# Designing a minibinder for cytochrome c oxidase assembly factor 6

A tryptophan sits in a loop near the start of cytochrome c oxidase assembly factor 6 from Kazachstania. Together with a helical surface of aromatic and charged residues, it forms the site for an 81-residue, three-helix minibinder. All structures and binding effects described here come from computation, not measurement.

Target sequence: MVWIPFISSNKPEFKNNREARKQCWESRDIYFNCLNKIDVISPLDPKNKEIIKKNCHKQEIDFEDNCAKSWISYFKEKRVTDYRNDLIQKQMQQDEQNQNLLQGK

Starting binder: QHLSREERRFRRQYRRFLKAIRKFAQDLMAELIELKAALKAGLGDKAELKEEIAELEQEIKEVLADDPEALEEFKEWLKNQ

Computed backbone of the complex, before any changes:
């Protein structure tokens, strides 16, 4: 188990792991819905920092307060990866359609 | 060249994603280890702990789906519990 961590388990007595995960995911959805409204794909791109601060600052703070840093990083990178995979799939579908039209002449 | 630059940017972002997968999975595994320890020690509600353990194991598998090597290591770890 090369990547399995040693963990010090001083969790707060009031935190239920299930509820903490639910709160994190709910705040994530609220934040990402805000990003969708302002047409921001990557919250990791420095070019978007000011528009996010102006329009989604509260949602960003709530998301970052409710989630561990590794979770925040994962969700942000996954958002970017999913968008890029969707673009690639759409391009592959368009290329297949164009090839079919040329061959169907 | 634009295609080379875009390709390097994508590969760098994807490497960050793979690292983030493992870090997130590590945090979930820390919770899993704590739940399994509590179950073994007879702490809390046994049925609820078993349900939470099953949910978290499935969540970790879903996170690791994009990193098959890490997924197999996790599955092997589960067999040795």
């Amino acid at each position: 188990m090369v990547w399995i961590p040693f963990i010090s388990s001083n969790k707060p007595e009031f935190k239920n792991n299930r509820e903490a995960r639910k709160q994190c995911w709910e705040s994530r959805d609220i934040y990402f819905n805000c990003l969708n409204k302002i047409d921001v794909i990557s919250p990791l791109d420095p070019k978007n920092k000011e528009i996010i601060k102006k329009n989604c600052h509260k949602q960003e703070i709530d998301f970052e307060d409710n989630c561990a840093k590794s979770w925040i990083s994962y969700f942000k990178e996954k958002r970017v990866t999913d968008y890029r995979n969707d673009l690639i799939q759409k391009q592959m579908q368009q290329d297949e359609q164009n090839q079919n039209l040329l061959q169907g002449k | 060249q634009h295609l080379s630059r875009e390709e390097r940017r994508f590969r760098r972002q994807y490497r960050r994603f793979l690292k983030a997968i493992r870090k997130f999975a590590q945090d979930l595994m820390a919770e899993l280890i704590e739940l399994k320890a509590a179950l073994k020690a007879g702490l809390g509600d046994k049925a609820e702990l078993k349900e939470e353990i099953a949910e978290l194991e499935q969540e970790i598998k879903e996170v690791l789906a994009d990193d098959p090597e890490a997924l197999e290591e996790f599955k092997e770890w589960l067999k040795n519990q």

The binder's first helix runs along the target's Trp71, Tyr74, Glu77 and Thr81, while its second reaches the target's Arg18 and Trp25. All three helices touch the target's Trp3. Every edit is to the binder, and each mutant is built on, and compared with, the best design so far.

## 1. R16S, E31N and L35R

If the binder carried R16S, E31N and L35R, would it bind more strongly? No, binding is predicted to weaken.

These first-helix edits trade salt bridges with the target's Glu77 and Arg21 for hydrogen bonds. Binder Asn31 also reaches the target's Asn16, but Arg35 only grazes the target, and binder Gln13 loses its hold around Glu77. The cost cannot be assigned to one edit.

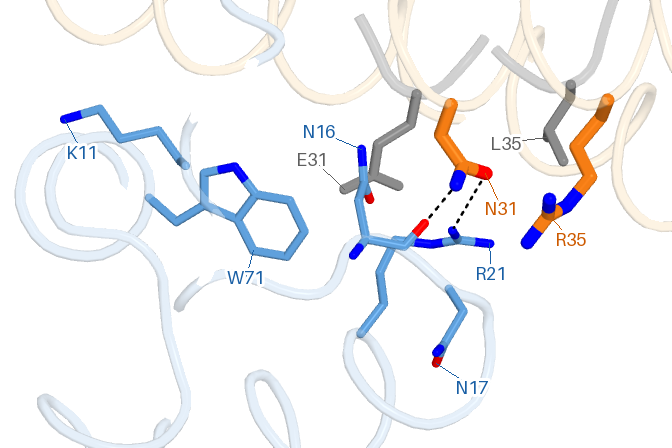
E31N and L35R near the target's Asn16, Asn17 and Arg21, with old side chains gray, new ones orange and target residues blue. Each close-up shows one of several predicted models, with close polar atoms joined by dashes; only those that persist from model to model count as bonds in the text.

## 2. R16Q, F17K and D27M

Are R16Q, F17K and D27M worth making? Probably not; predicted binding falls sharply.

The mutant cannot be placed reliably on the target. Previously, binder Arg16 paired with the target's Glu77, Asp27 hydrogen-bonded to its Ser70, and Phe17 lay against its Tyr74, Glu77, Lys78 and Thr81. Putting a charge in that ring's place is a plausible culprit, though untested alone.

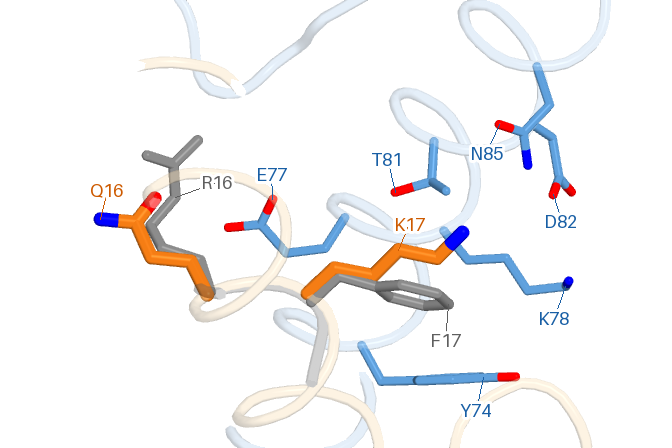
F17K and R16Q laid onto the earlier pose, near the target's Tyr74, Glu77, Lys78 and Thr81.

## 3. K23H

Would K23H disrupt binding? Yes, the modelled binding is weaker.

On the first helix, lysine and histidine alike only brush the target's Ser70, so the contacts do not explain the loss.

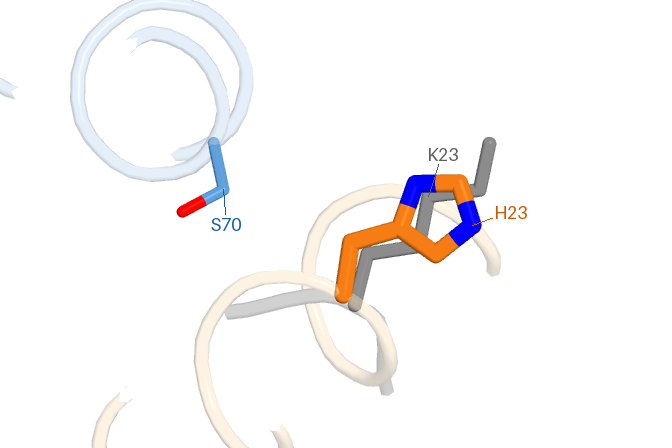
K23H beside the target's Ser70.

## 4. Y14R, F24A and Q26K

With Y14R, F24A and Q26K, would binding get stronger? No, it is expected to weaken.

Binder Arg14 gives up the tyrosine's packing on the target's Thr81, and Lys26 loses the glutamine's packing and backbone hydrogen bond with the target's Trp3. Ala24 still meets the target's Trp71 and Tyr74, but not Phe75. The binder shifts and its Gln13 disengages, perhaps because several supports go at once.

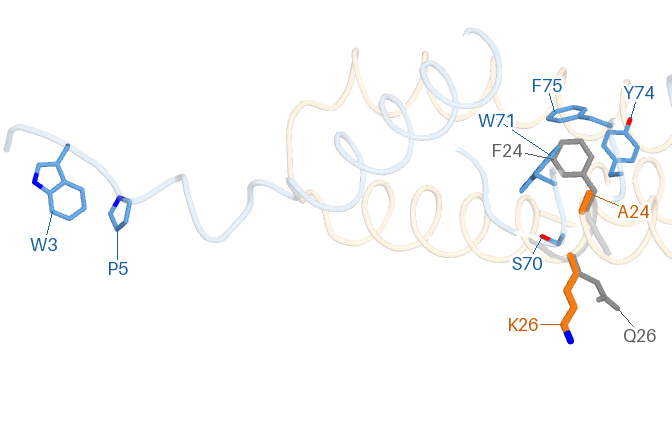
F24A and Q26K with the target's Trp3, Trp71, Tyr74 and Phe75.

## 5. D27E

Is D27E worth trying? Not for binding; no real change is expected.

Midway along the first helix, the longer acid keeps the hydrogen bond to the target's Ser70 and adds one to its Trp71. An extra bond need not pay off, possibly because a more flexible side chain must be held still. The starting design remains the best so far.

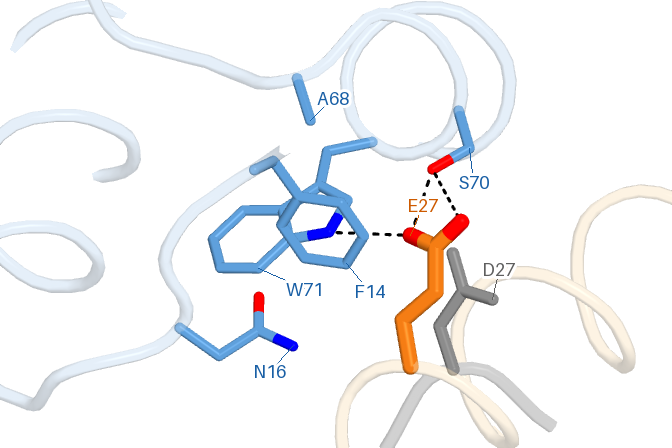
D27E near the target's Ser70 and Trp71.

## 6. E31Q

Would E31Q disrupt binding? No, it is predicted to enhance it.

The binder's glutamate formed a salt bridge with the target's Arg21. Glutamine hydrogen-bonds to that arginine and also packs against the target's Asn17. A neutral amide may be easier to draw out of water while keeping the same reach. E31Q is carried forward.

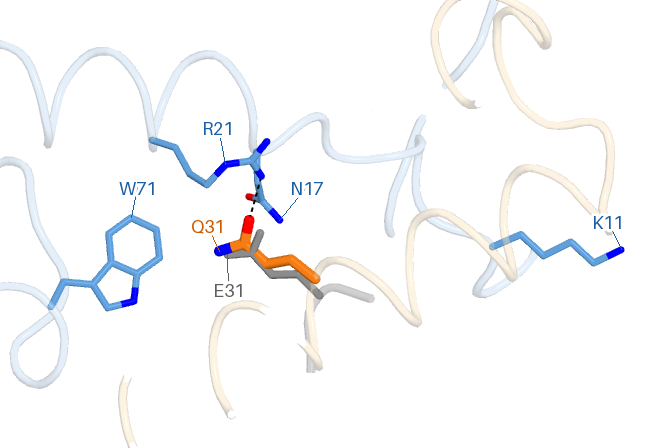
E31Q with the target's Asn17 and Arg21.

## 7. E6Q, F17Y and E48Q

If the binder gained E6Q, F17Y and E48Q, would it hold more tightly? No, the prediction is weaker binding.

Binder Tyr17 keeps the phenylalanine's partners. The other edits neutralize outlying acids that skimmed the target's Arg84 and Arg18. Elsewhere, salt bridges to the target's Arg21 and Lys78 disappear, as does binder Leu28's packing on the target's Trp71. Less negative charge may suit this arginine-rich site poorly.

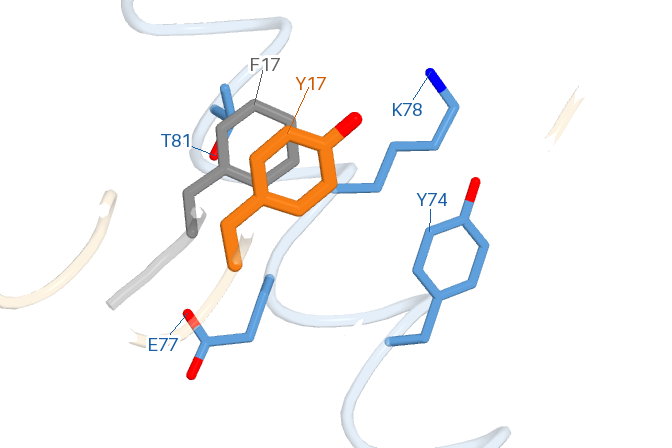
F17Y among the target's Tyr74, Glu77, Lys78 and Thr81.

## 8. R9D, D27T and L56A

Would R9D, D27T and L56A be worthwhile? Probably not; a large drop in binding is predicted.

Binder Asp9 makes only glancing contact with the target's Arg84, and Thr27 hydrogen-bonds to the target's Trp71 instead of Ser70. On the second helix, Ala56 no longer reaches the target's Arg21 as leucine did. Binder Leu28 and Glu52 also lose contacts, so the damage may be spread across this region.

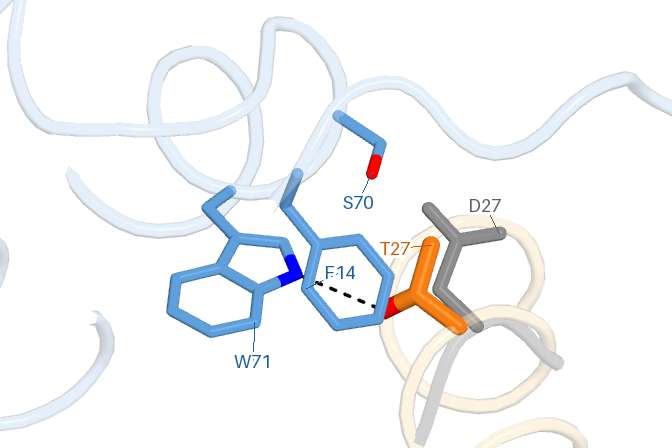
D27T with the old binder laid onto the new pose, near the target's Ser70 and Trp71.

## 9. A38M

Does A38M disturb binding? Yes, predicted binding declines.

Late in the first helix, alanine rests against the target's Phe14. Methionine finds no lasting contact, and binder Gln31 slips off the target's Asn17. In this design, the larger side chain seems to displace small contacts without replacing them.

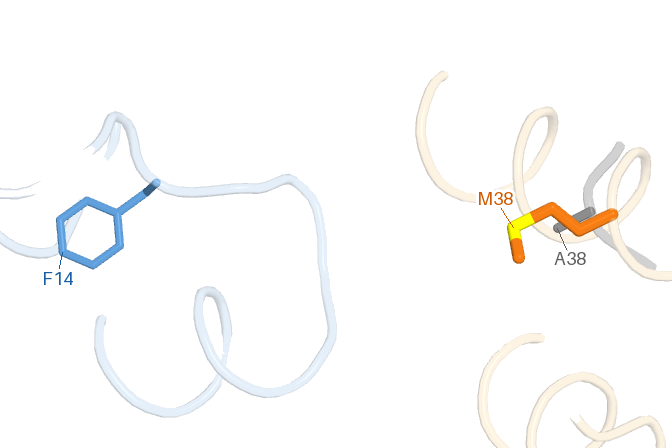
A38M near the target's Phe14.

## 10. K23H, E51M and L56K

If the binder carried K23H, E51M and L56K, would binding strengthen? No, it is predicted to become much weaker.

On the second helix, Met51 gives up a salt bridge with the target's Arg18, and Lys56 brings a positive charge beside its Arg21. Binder Gln31 and Glu52 both let go of Arg21, although Glu55 pairs with it. Repulsion probably contributes, and binder His23, already unfavorable alone, loosens the contact with the target's Ser70.

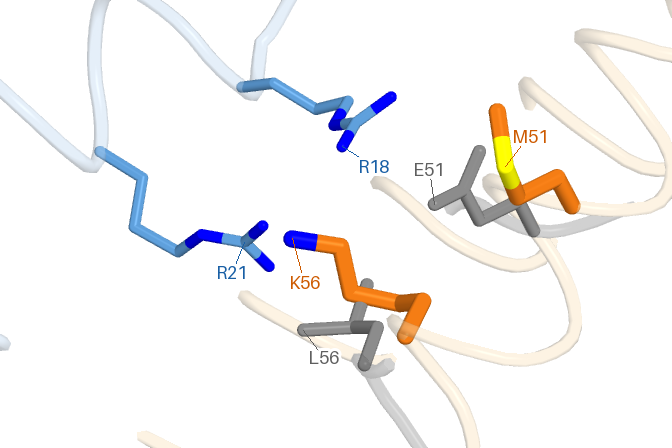
L56K and E51M facing the target's Arg18 and Arg21.

## 11. F24V

Is F24V worth making? Probably, yes. A gain in binding is predicted.

At the center of the first helix, valine keeps the packing against the target's Trp71 and Tyr74 and exchanges Phe75 for Ser70. Binder Val63 now reaches Trp71 too. A compact side chain may let the helices settle closer, despite lost polar contacts from binder Asp27 and Glu52. Alanine here came with other edits, so it offers no clean comparison. F24V joins E31Q in the best design so far.

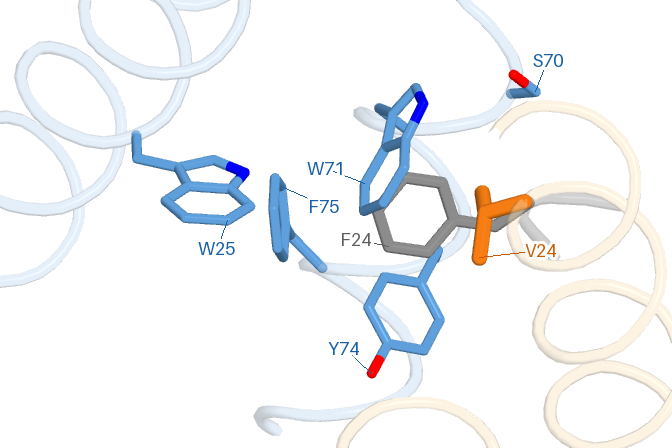
F24V among the target's Ser70, Trp71, Tyr74 and Phe75.

## 12. D27A, Q31G and E51K

Would D27A, Q31G and E51K harm binding? Yes, the computed binding is weaker.

None of the new residues keeps a stable contact. The binder loses Asp27's hydrogen bond to the target's Trp71, Gln31's to its Arg21, and Glu51's light touch on its Arg18. Glycine also tends to destabilize helices, which may add to the cost.

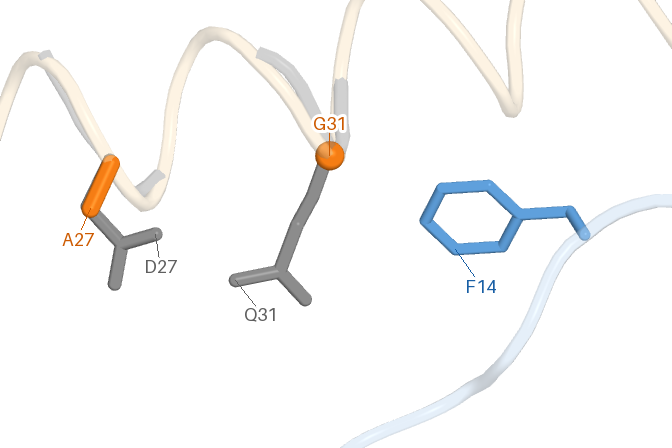
Q31G and D27A with the old binder laid onto the new pose, shown with the target's Phe14.

## 13. F17Y

With F17Y alone, would binding get stronger? No, it is expected to stay about the same.

Either ring packs against the target's Tyr74, Glu77, Lys78 and Thr81, and the hydroxyl adds no hydrogen bond to the target. This suggests that the loss in mutant 7 owed more to the neutralized acids. Phenylalanine stays.

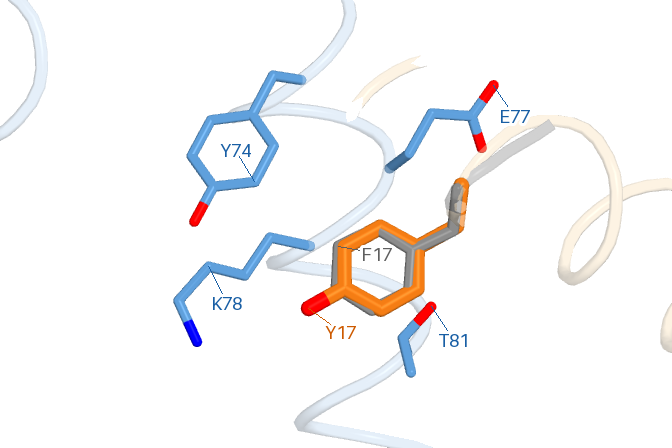
F17Y against the target's Tyr74, Glu77, Lys78 and Thr81.

## 14. F10D, A38M and E59I

Are F10D, A38M and E59I worth combining? Probably, yes; predicted binding improves.

Early in the first helix, Asp10 keeps the packing on the target's Arg84 and adds a salt bridge. On the second, Ile59 trades a salt bridge with the target's Arg21 for packing against it, while still touching the target's Trp25. Binder Ala38 already lacked a contact here, so Met38, which makes none either, may have less to spoil than before. No edit can claim the gain alone, and all three are carried forward.

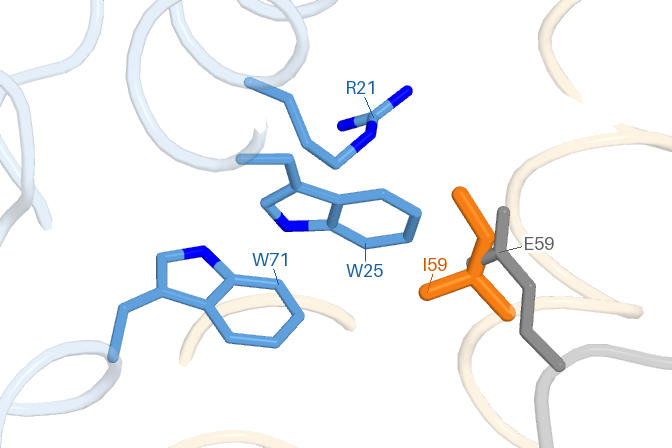
E59I beside the target's Arg21 and Trp25.

## 15. D27E, A30P and E62D

Would D27E, A30P and E62D disrupt binding? No, it looks undisturbed in the prediction.

Binder Glu27 preserves the hydrogen bond to the target's Ser70. Pro30 drops a faint contact with the target's Pro12, and Asp62 skims its Tyr74 as glutamate did. Proline often strains a helix, yet no net penalty appears. These edits are not kept.

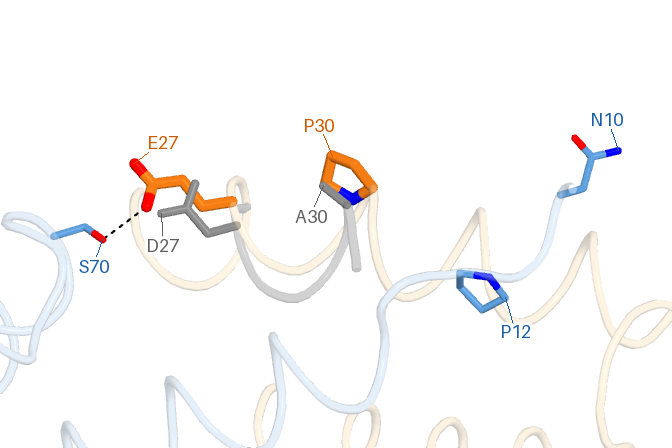
D27E and A30P near the target's Pro12 and Ser70.

## 16. L56I

If the binder carried L56I, would it bind more strongly? No, predicted binding is about level.

Both hydrophobic side chains just graze the target's Arg21 from the second helix. Binder Gln31 loses its hydrogen bond to that arginine without an evident cost. Leucine stays.

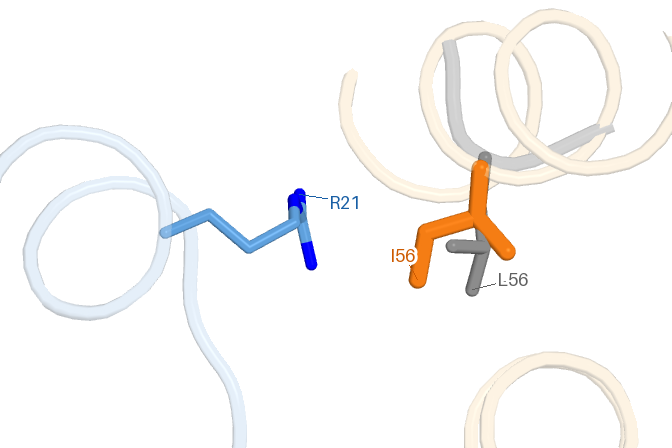
L56I near the target's Arg21.

## 17. F17V, A25K and E51K

Are F17V, A25K and E51K worth trying? Probably not; binding is predicted to fall.

Binder Val17 retains only the target's Glu77 from the ring's broad contact. Lys25 loses alanine's fit against the target's Trp3, and Lys51 turns a salt bridge with the target's Arg18 into a meeting of like charges. The binder shifts, pulling its Ile59 off the target's Trp25. Any of the edits could contribute.

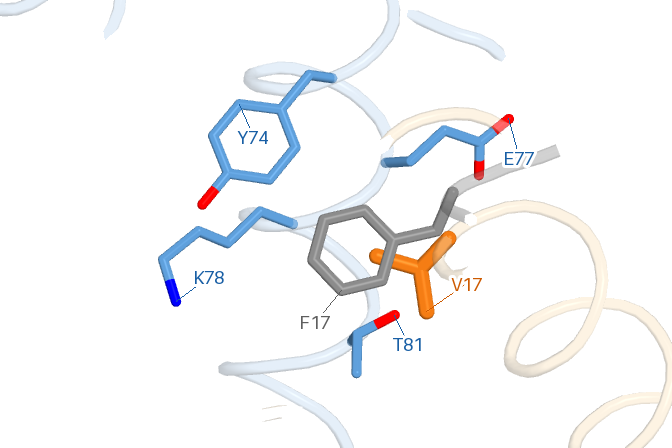
F17V with the target's Tyr74, Glu77, Lys78 and Thr81.

## 18. K23L

Would K23L disrupt binding? No, the modelled binding is essentially unchanged.

Leucine loses the lysine's slight contact with the target's Ser70. As the binder shifts, its Asp27 switches from the target's Ser70 to Trp71, and its Met38 meets the target's Phe14. Since leucine is tolerated, lost charge alone seems unlikely to explain histidine's earlier cost. Lysine stays.

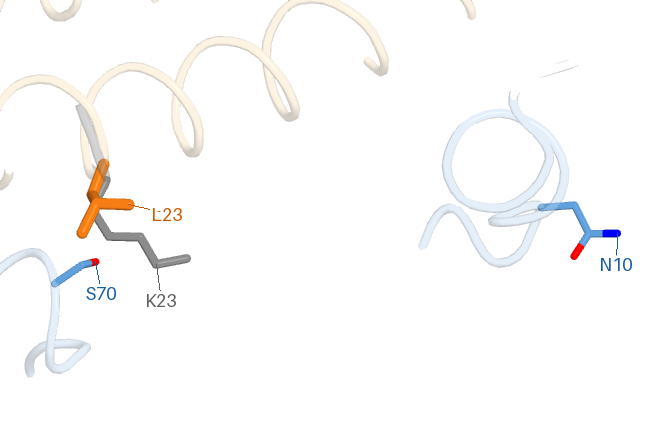
K23L near the target's Asn10 and Ser70.

## The best design

Mutant 14 is the best overall, carrying F10D, F24V, E31Q, A38M and E59I. Its predicted binding is far stronger than the starting design's, and its interface is modelled with confidence.

Final binder: QHLSREERRDRRQYRRFLKAIRKVAQDLMAQLIELKAMLKAGLGDKAELKEEIAELEQIIKEVLADDPEALEEFKEWLKNQ

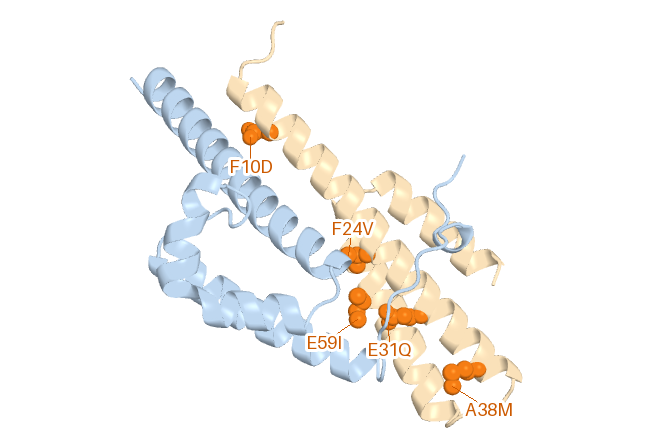
The final complex, with the target pale blue, the binder pale orange and side chains that differ from the start as orange spheres.

## What this target wants

The predictions favor a nonpolar center: an aromatic ring at binder position 17 against the target's Tyr74 and Lys78, and a compact valine at 24 against its Trp71 and Tyr74. Binder Ala20, Ile21, Leu28 and Val63 fill out this patch, while Ala25, Gln26, Leu64, Ala70 and Glu73 surround the target's Trp3. Most of these supporting residues are never varied alone.

Around that center, the favored design pairs binder Gln13 and Arg16 with the target's Glu77, and an acid at 27 with its Ser70. Acids at binder positions 10, 51 and 55 meet the target's Arg84 and Arg18. Near the target's Arg21, the predictions prefer neutral glutamine at binder position 31, and accommodate leucine or isoleucine at 56 and isoleucine at 59.

They disfavor histidine at binder position 23, and combinations that remove the ring at 17, strip polar side chains from 27 and 31, or put lysine beside the target's Trp3, Arg18 or Arg21.